Client: The target is nitrous oxide reductase from Bacteroidota.

Target sequence: MKYIKSFSIVILMLCVSCKHEMRPIEYGKDNCEQCRMTVMDPQFGAGMLTAKGKVLAFDAGECLVRYVKTKNVDSKDQVFVSNYLKPGTLIDATSAFYLHGENIQSPMGGNLASFSDLASAKAAQDVLGGEILNWKELIGEQK

Starting binder: PEEEWRFYNRLWRKYHRLKRRAYRRGGPEDAKLAMEYIRIKVFYGGIANEYFVLVVEEKIRNQ

The two are predicted to dock like this:
Amino acid sequence: MKYIKSFSIVILMLCVSCKHEMRPIEYGKDNCEQCRMTVMDPQFGAGMLTAKGKVLAFDAGECLVRYVKTKNVDSKDQVFVSNYLKPGTLIDATSAFYLHGENIQSPMGGNLASFSDLASAKAAQDVLGGEILNWKELIGEQK
Amino acid sequence: PEEEWRFYNRLWRKYHRLKRRAYRRGGPEDAKLAMEYIRIKVFYGGIANEYFVLVVEEKIRNQ
């Protein structure tokens, strides 16, 4: 009885790991798909997991935005940006909050930082200034 | 932590400017120098961010 329950848990975990999942960005090694620069800064890295399981890296959120705007991105493609308060941690780009302002020295000059929640973005705005945007505003789907 | 953030943030911005200047000069020696400035910029940017996180957390607590 005990072994059957433990075996079922292991099987479930293995099945979950067989799905297409976003890998961590390899800073210093991955190249940006948009600008071709080496991805160096964990504060600003971004990524895409295509529906077919291909992983693309970007050196900045502004590069991801440009890529999405210039390509026909599939509705099943997943897009990720760094959590500015936890560098190297990727969050869903479509639900993130963005701060855009001159005091954000992002790698490609887009002056863009990303946050997992609005309270964090507002607190950062109090320090850095700038404007808070959502994903739809960045990619031009909002008026 | 705000004083520490300001100090390391100034270093981060300094090396960001030095990197840009080296790229604008455009020689092969300048490209190597720009890469070194990127490494230094990222190092200080990481330290600045640790203090920035503390500053932001304090502001959230004081809401």

Consultant: Every structure and binding outcome here comes from computed models of the complex, not from measurement.

Client: Is the mutant with binder Trp5 to Tyr predicted to bind better?

Consultant: No, it is predicted to be comparable. In the first helix, Trp5 rests against the target's Val127 and Leu128. The smaller tyrosine only grazes Leu128, so that packing seems dispensable. The starting design remains the template, the best design so far, on which each mutant is built.

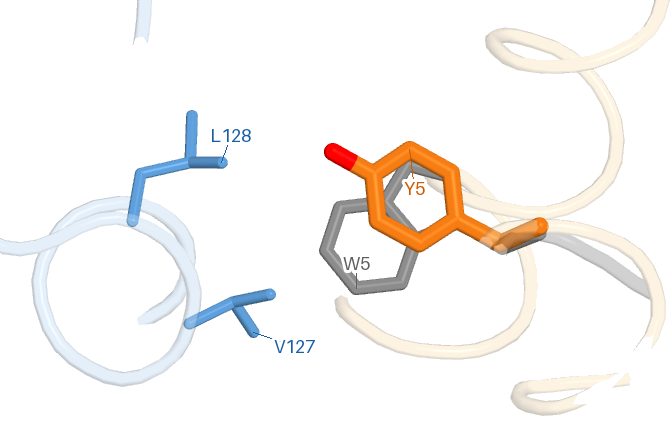
Trp5 to Tyr beside target Val127 and Leu128, with the old side chain gray, the new one orange and target residues blue. Each close-up shows one of several predicted models, with close polar atoms joined by dashes; the discussion ignores those that don't recur across predictions.

Client: What is the binding consequence of Gln63 to Thr?

Consultant: Predicted binding is unaltered, and the template stays. The binder's terminal glutamine only brushes target Ala119, and threonine finds no steady partner. Binder Arg13 gains contact with target Gln105, without evident benefit.

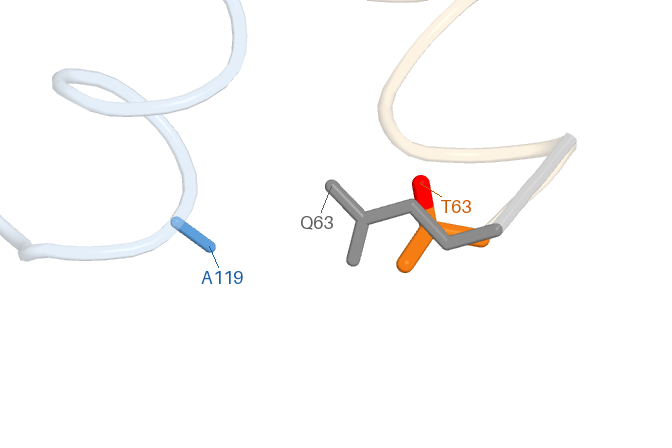
Gln63 to Thr near target Ala119.

Client: Is Lys59 to Arg tolerated without loss of affinity?

Consultant: Yes, with modelled affinity unchanged. Lys59, late in the second helix, lies against target Asp126 and Val127. Arginine preserves the positive charge but touches only Val127, forming no salt bridge with the aspartate. The template keeps lysine.

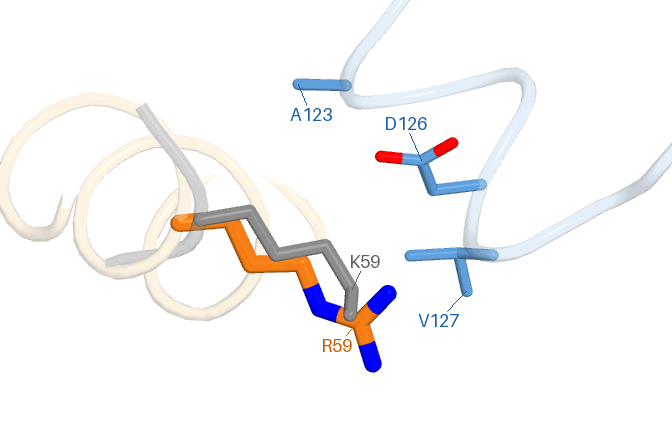
Lys59 to Arg with target Ala123, Asp126 and Val127.

Client: What happens when the binder carries Trp5 to Tyr, Val53 to Trp and Lys59 to Leu?

Consultant: Predicted binding deteriorates sharply, and the binder can no longer be placed reliably. Tyr5 is harmless alone, which points toward the other substitutions or the combination. In the template, Val53 meets target Leu85, where a bulky tryptophan may not fit, but there are no trustworthy new contacts to confirm that.

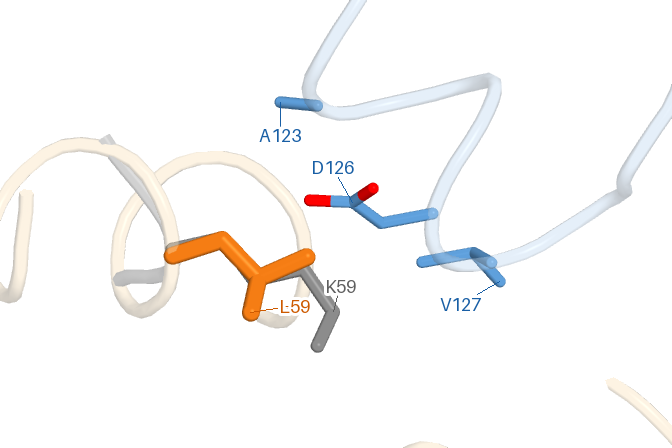
Lys59 to Leu with target Ala123, Asp126 and Val127.

Client: How would Tyr23 to Phe, Ile38 to Leu and Gly45 to Gln fare against the template?

Consultant: Likely far worse. Phe23 loses the tyrosine's contact with target Met37, while Leu38 still meets target Met40. Gln45 hydrogen-bonds to target Gln43, which glycine hardly reaches. However, binder Lys41 loses its salt bridge to target Asp41, binder Asn49 its hydrogen bond to the target's Tyr84 backbone, and binder Trp12 its packing against target Phe44. A side chain at position 45 may wedge the surfaces apart, though its effect is not isolated.

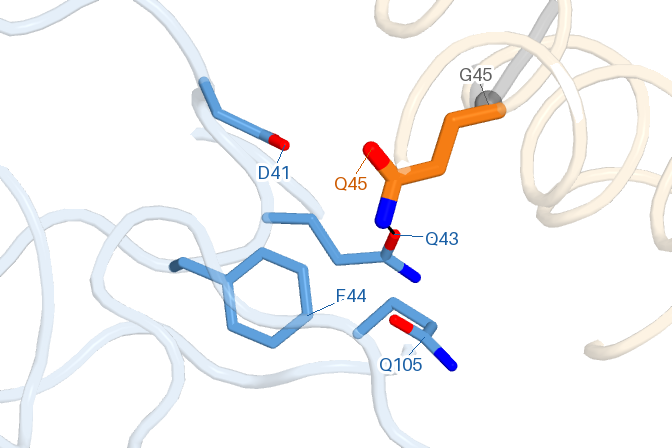
Gly45 to Gln among target Asp41, Gln43, Phe44 and Gln105.

Client: Does Lys19 to Phe disrupt association with the target?

Consultant: No, association is predicted to improve. Lys19, in the first helix, scarcely reaches target Pro107, whereas phenylalanine nestles against Met37, Pro107 and Met108. Methionine and proline offer nonpolar surfaces that plausibly suit an aromatic ring better than a charged amine.

Binder Arg20 also gains a hydrogen bond to the target's Pro107 backbone and contact with Met108, and binder Arg13 meets target Gln105. In exchange, binder His16 loses its hydrogen bond to Gln105, and binder Asn49 its contact with target Pro87. This mutant becomes the template.

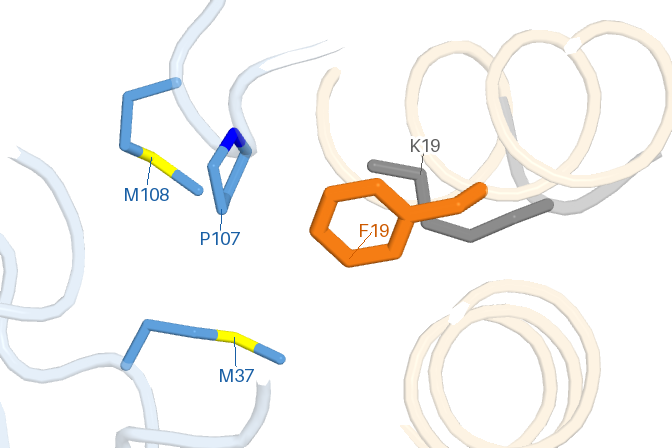
Lys19 to Phe with target Met37, Pro107 and Met108.

Client: Do Arg13 to His, Phe19 to Trp and Met35 to Thr make a better binder?

Consultant: No, it is predicted to be far worse. His13 stays against target Gln105 but lacks arginine's hydrogen bond to Asn103. Trp19 keeps only target Met37, and the short Thr35 gives up target Met40. Binder Arg20 also lets go of target Pro107 and Met108, and binder Ile38 of Met37. The hold on this patch seems to loosen, though no single substitution can be blamed.

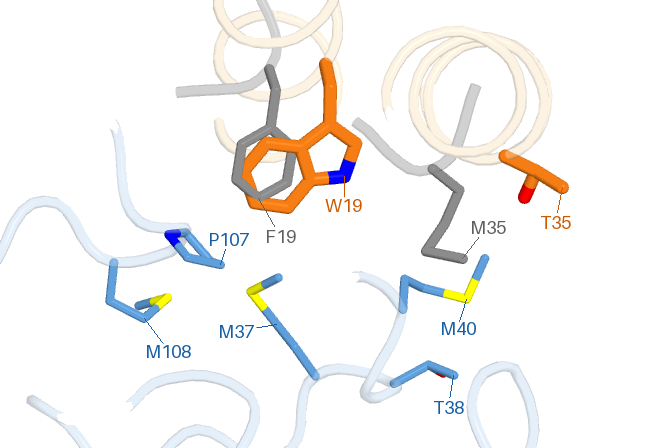
Phe19 to Trp and Met35 to Thr near target Met37, Met40, Pro107 and Met108.

Client: Summarise the effect of Lys59 to Arg on the Phe19 template.

Consultant: Computed binding is again unaltered. Arginine keeps target Val127 and drops Asp126, as it does in the starting design, so lysine stays.

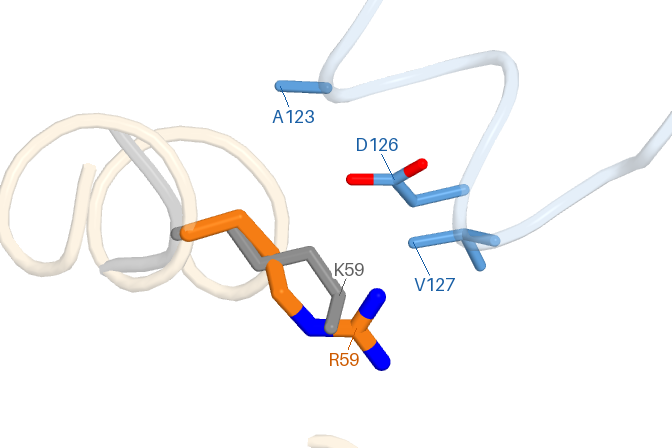
Lys59 to Arg beside target Ala123, Asp126 and Val127.

Client: Are Ile38 to Pro, Val56 to Leu and Lys59 to His tolerated?

Consultant: No, predicted affinity falls. Leu56 adds target Val127 to valine's partners, Leu85, Ala123 and Ala124. His59 trades target Val127 for Ala123 and hydrogen-bonds to Asp126. But Pro38 keeps target Met40 while losing Met37, binder Phe19 leaves target Pro107 and Met108, and binder Met35 leaves Met40. Proline cannot donate a helical backbone hydrogen bond, so distortion of the second helix is a plausible cause.

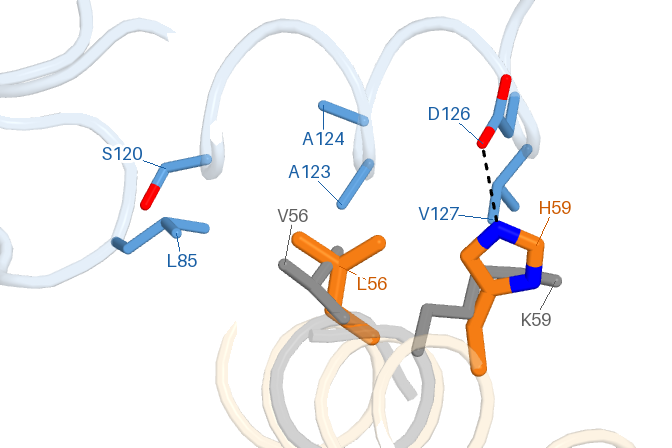
Val56 to Leu and Lys59 to His near target Leu85, Ala123, Asp126 and Val127.

Client: What happens to binding with Trp12 to Glu, Ile47 to Val and Val55 to Ile?

Consultant: It is expected to improve. Trp12, in the first helix, lies against target Phe44 and Gln105. Glutamate keeps Gln105 and hydrogen-bonds to target Gln43, although it sits near the like-charged Asp41. Position 47 has no steady target contact before or after, and position 55 only skims target Val127 either way.

Elsewhere, binder His16, Asn49 and Ile60 gain packing against target Pro107, Pro87 and Ala119 respectively, while binder Asn49 and Val56 lose packing against target Gln43 and Ala124. A polar residue may suit the target's glutamines better than tryptophan, but the credit belongs to the set, and all three substitutions enter the template.

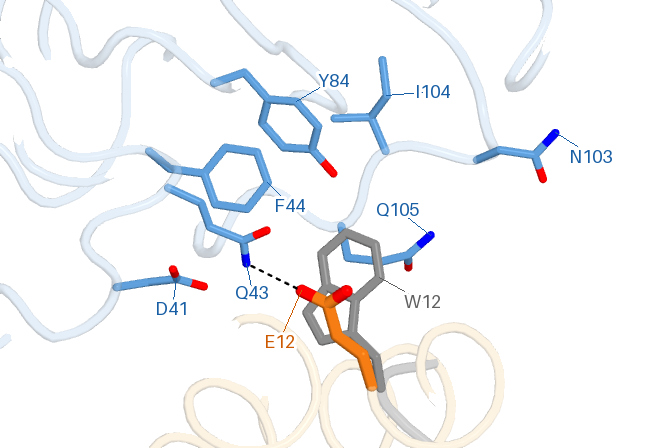
Trp12 to Glu among target Asp41, Gln43, Phe44 and Gln105.

Client: Were the binder to carry Ala31 to Glu, how would it fare?

Consultant: Likely on par with the template, which keeps alanine. Neither side chain makes steady contact with the target from this spot in the second helix, so the added charge seems to have little to act on.

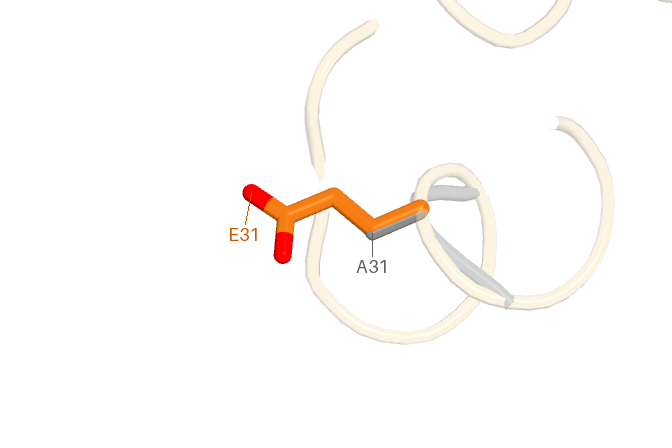
Ala31 to Glu, with no target residue close enough to draw.

Client: Does Arg13 to Ala disrupt association?

Consultant: No, modelled association is unaffected. Arginine's hydrogen bond to target Asn103 and packing against Gln105 give way to a backbone hydrogen bond with Gln105, and binder Ile60 loses target Ala123. The long side chain appears optional, though the template retains it.

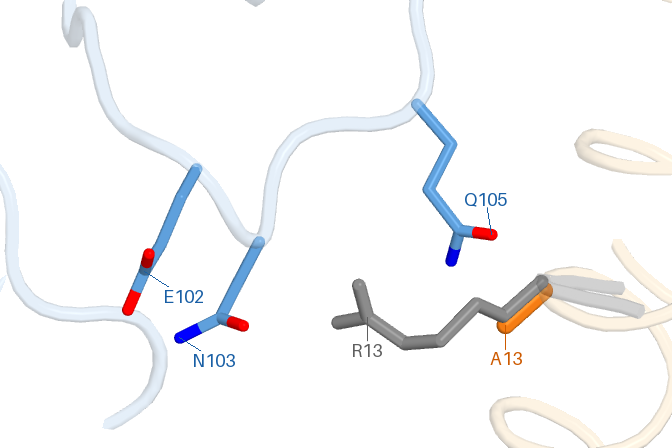
Arg13 to Ala near target Glu102, Asn103 and Gln105.

Client: Is the Lys59 to Met mutant the better binder?

Consultant: No, it is predicted to be comparable, and is not carried forward. Methionine keeps target Asp126 and Val127 and adds Ala123, while binder Ile60 loses target Ala119. A positive charge at position 59 seems unnecessary despite the nearby aspartate.

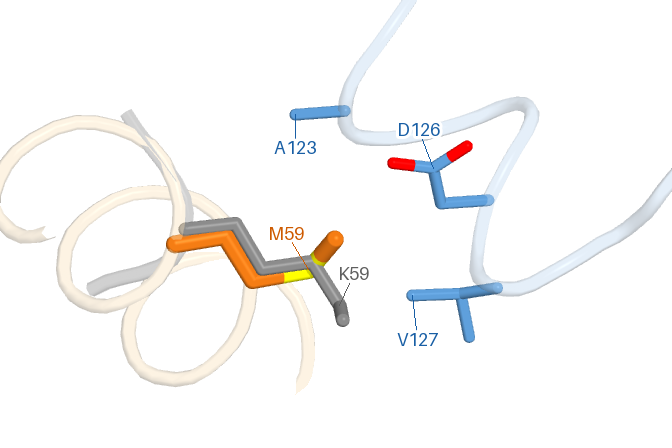
Lys59 to Met with target Ala123, Asp126 and Val127.

Client: Summarise the consequence of His16 to Ser, Arg20 to Leu and Lys41 to His.

Consultant: Predicted binding is reduced. His16 leans on target Gln105 and Pro107, whereas serine only brushes Gln105 and Ser106. Leu20 keeps target Met108, but its side chain cannot hydrogen-bond to the Pro107 backbone. Binder His41 retains the bond to the Gln105 backbone but loses the salt bridge to target Asp41. Binder Phe19 also slips off Pro107. A new hydrogen bond from binder Tyr23 to the target's Cys35 backbone apparently cannot offset these combined losses.

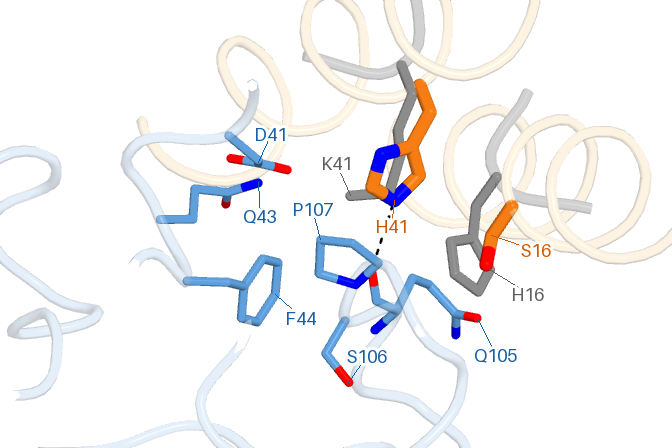
Lys41 to His and His16 to Ser near target Asp41, Gln105, Ser106 and Pro107.

Client: Can the binder take Phe19 to Trp, Ile38 to Glu and Lys41 to Arg without losing affinity?

Consultant: No, computed affinity drops. Binder Arg41 preserves the salt bridge to target Asp41, and Glu38 touches target Met40 as isoleucine does. Trp19 holds target Met37 and Met108 but misses Pro107. Binder Arg20 and Glu12 lose their hydrogen bonds to target Pro107 and Gln43, although binder His16 gains bonds to Gln105 and Pro107. Both Trp19 mutants fare poorly, hinting that the larger ring fits less well, but neither isolates it.

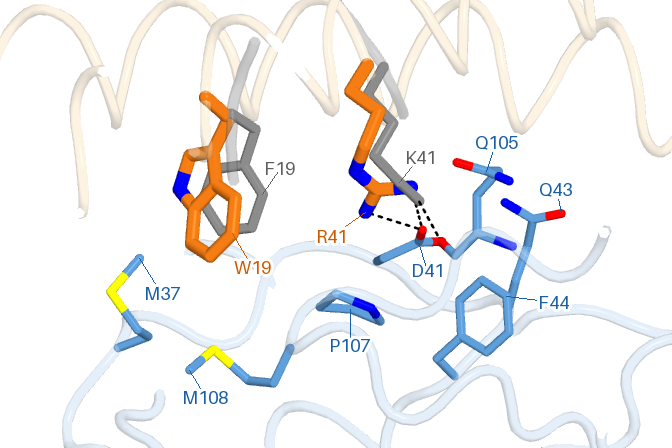
Lys41 to Arg and Phe19 to Trp near target Met37, Asp41, Pro107 and Met108.

Client: What happens to binding with Ile55 to Val?

Consultant: It is expected to stay level, so the template keeps isoleucine. Either residue only grazes target Val127, and binder Ile60 loses target Ala119 at no apparent cost. This reversal suggests that the earlier gain comes from Glu12, Val47 or both, with Glu12 the likelier because it touches the target.

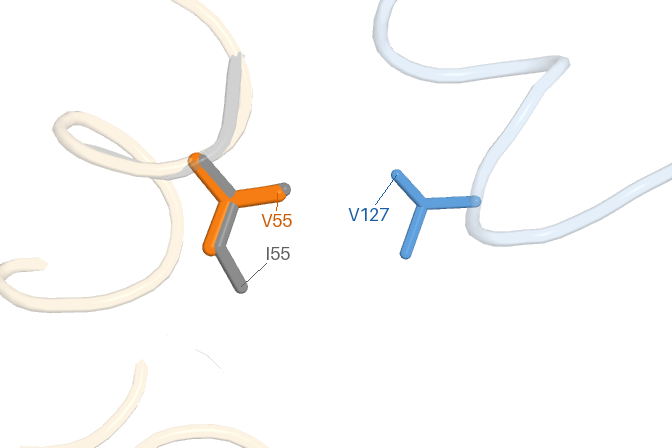
Ile55 to Val beside target Val127.

Client: How would Ile60 to Val compare with the template?

Consultant: Likely on par, leaving the template as it is. The shorter valine keeps target Ala119 and loses Ala123, while binder Val56 picks up target Ser120 and Ala124, perhaps compensating.

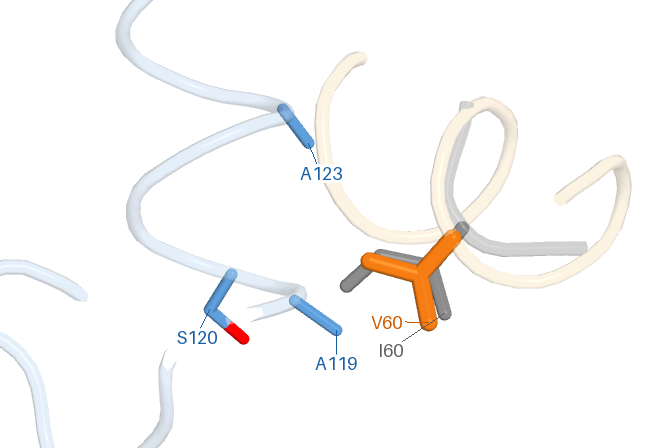
Ile60 to Val with target Ala119, Ser120 and Ala123.

Client: Do Gly45 to Asn, Phe52 to His and Val56 to Ala disrupt association?

Consultant: Yes, severely in the predictions, which yield no dependable arrangement of the complex. In the template, Phe52 sits among target Tyr84, Leu85, Ala124, Val127 and Leu128, and Val56 meets Leu85 and Ala123. Polar histidine and small alanine would probably cover this hydrophobic surface poorly, while Asn45 adds bulk near target Gln43. Their effects cannot be separated.

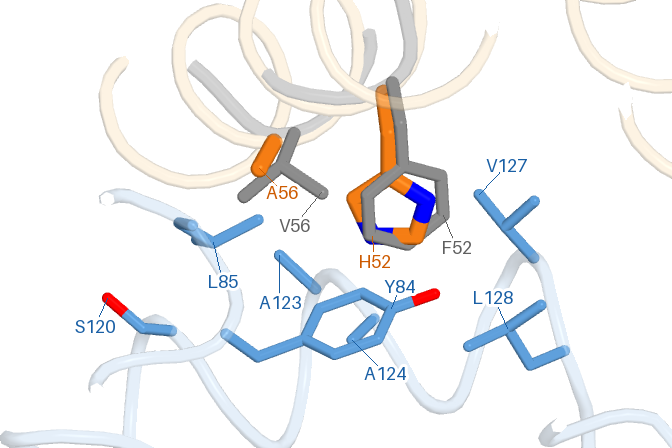
Phe52 to His and Val56 to Ala near target Tyr84, Leu85, Ala124, Val127 and Leu128.

Client: Is the mutant with Arg13 to Leu, Ile38 to Glu and Lys59 to Tyr predicted to bind better?

Consultant: No, it is predicted to be comparable. Leu13 keeps target Gln105 without the hydrogen bond to Asn103, Glu38 still meets target Met40, and Tyr59 keeps target Asp126 while exchanging Val127 for Ala123. Binder Phe19, Met35 and Ile60 lose target Met108, Met40 and Ala119 respectively, and the contacts do not explain why this costs so little. The template stands.

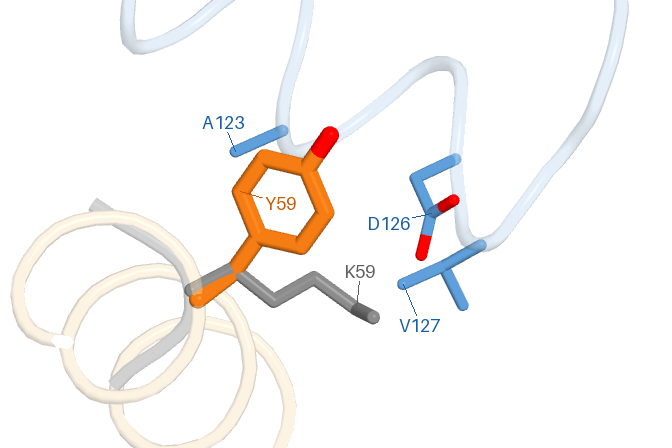
Lys59 to Tyr with target Ala123, Asp126 and Val127.

Client: Which design is best overall?

Consultant: The one carrying Lys19 to Phe, Trp12 to Glu, Ile47 to Val and Val55 to Ile. It is predicted to bind far better than the start, with a confidently modelled interface.

Final binder: PEEEWRFYNRLERKYHRLFRRAYRRGGPEDAKLAMEYIRIKVFYGGVANEYFVLIVEEKIRNQ

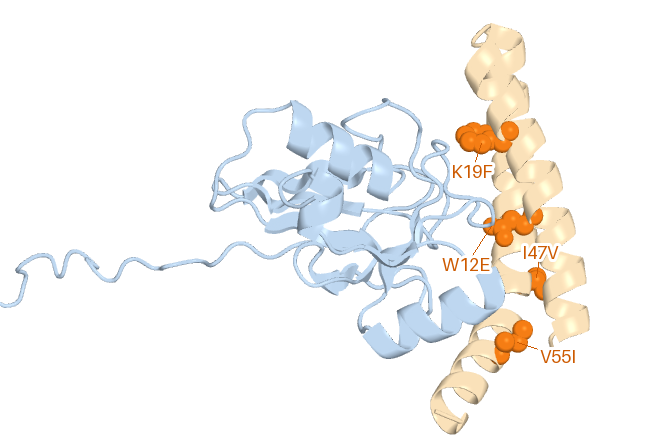
The final complex, with the target pale blue, the binder pale orange and side chains that differ from the start as orange spheres.

Client: What does this target want from a binder?

Consultant: The predictions favor nonpolar cover for two patches. The clearest evidence is for phenylalanine at binder position 19, against target Met37, Pro107 and Met108. At the other patch, binder Phe52, Val53 and Val56 cover target Leu85 and the helix around Ala124, though support for their importance comes only from combined substitutions.

Between the patches, the predictions favor polar partners: binder Lys41 for target Asp41, binder Asn49 for target Gln43 and the Tyr84 backbone, and probably binder Glu12 for Gln43. Binder His16 and Arg20 add packing and hydrogen bonding around target Pro107. Binder positions 5, 13, 31, 55, 59, 60 and 63 accept the single substitutions tried, without gain.

The predictions disfavor mutants that put proline in the second helix, enlarge Gly45, place tryptophan at 19 or 53, pare down Phe52 and Val56, or remove the polar links of Arg20 and Lys41. Each of those changes comes with others, so each is a warning rather than a proven cause.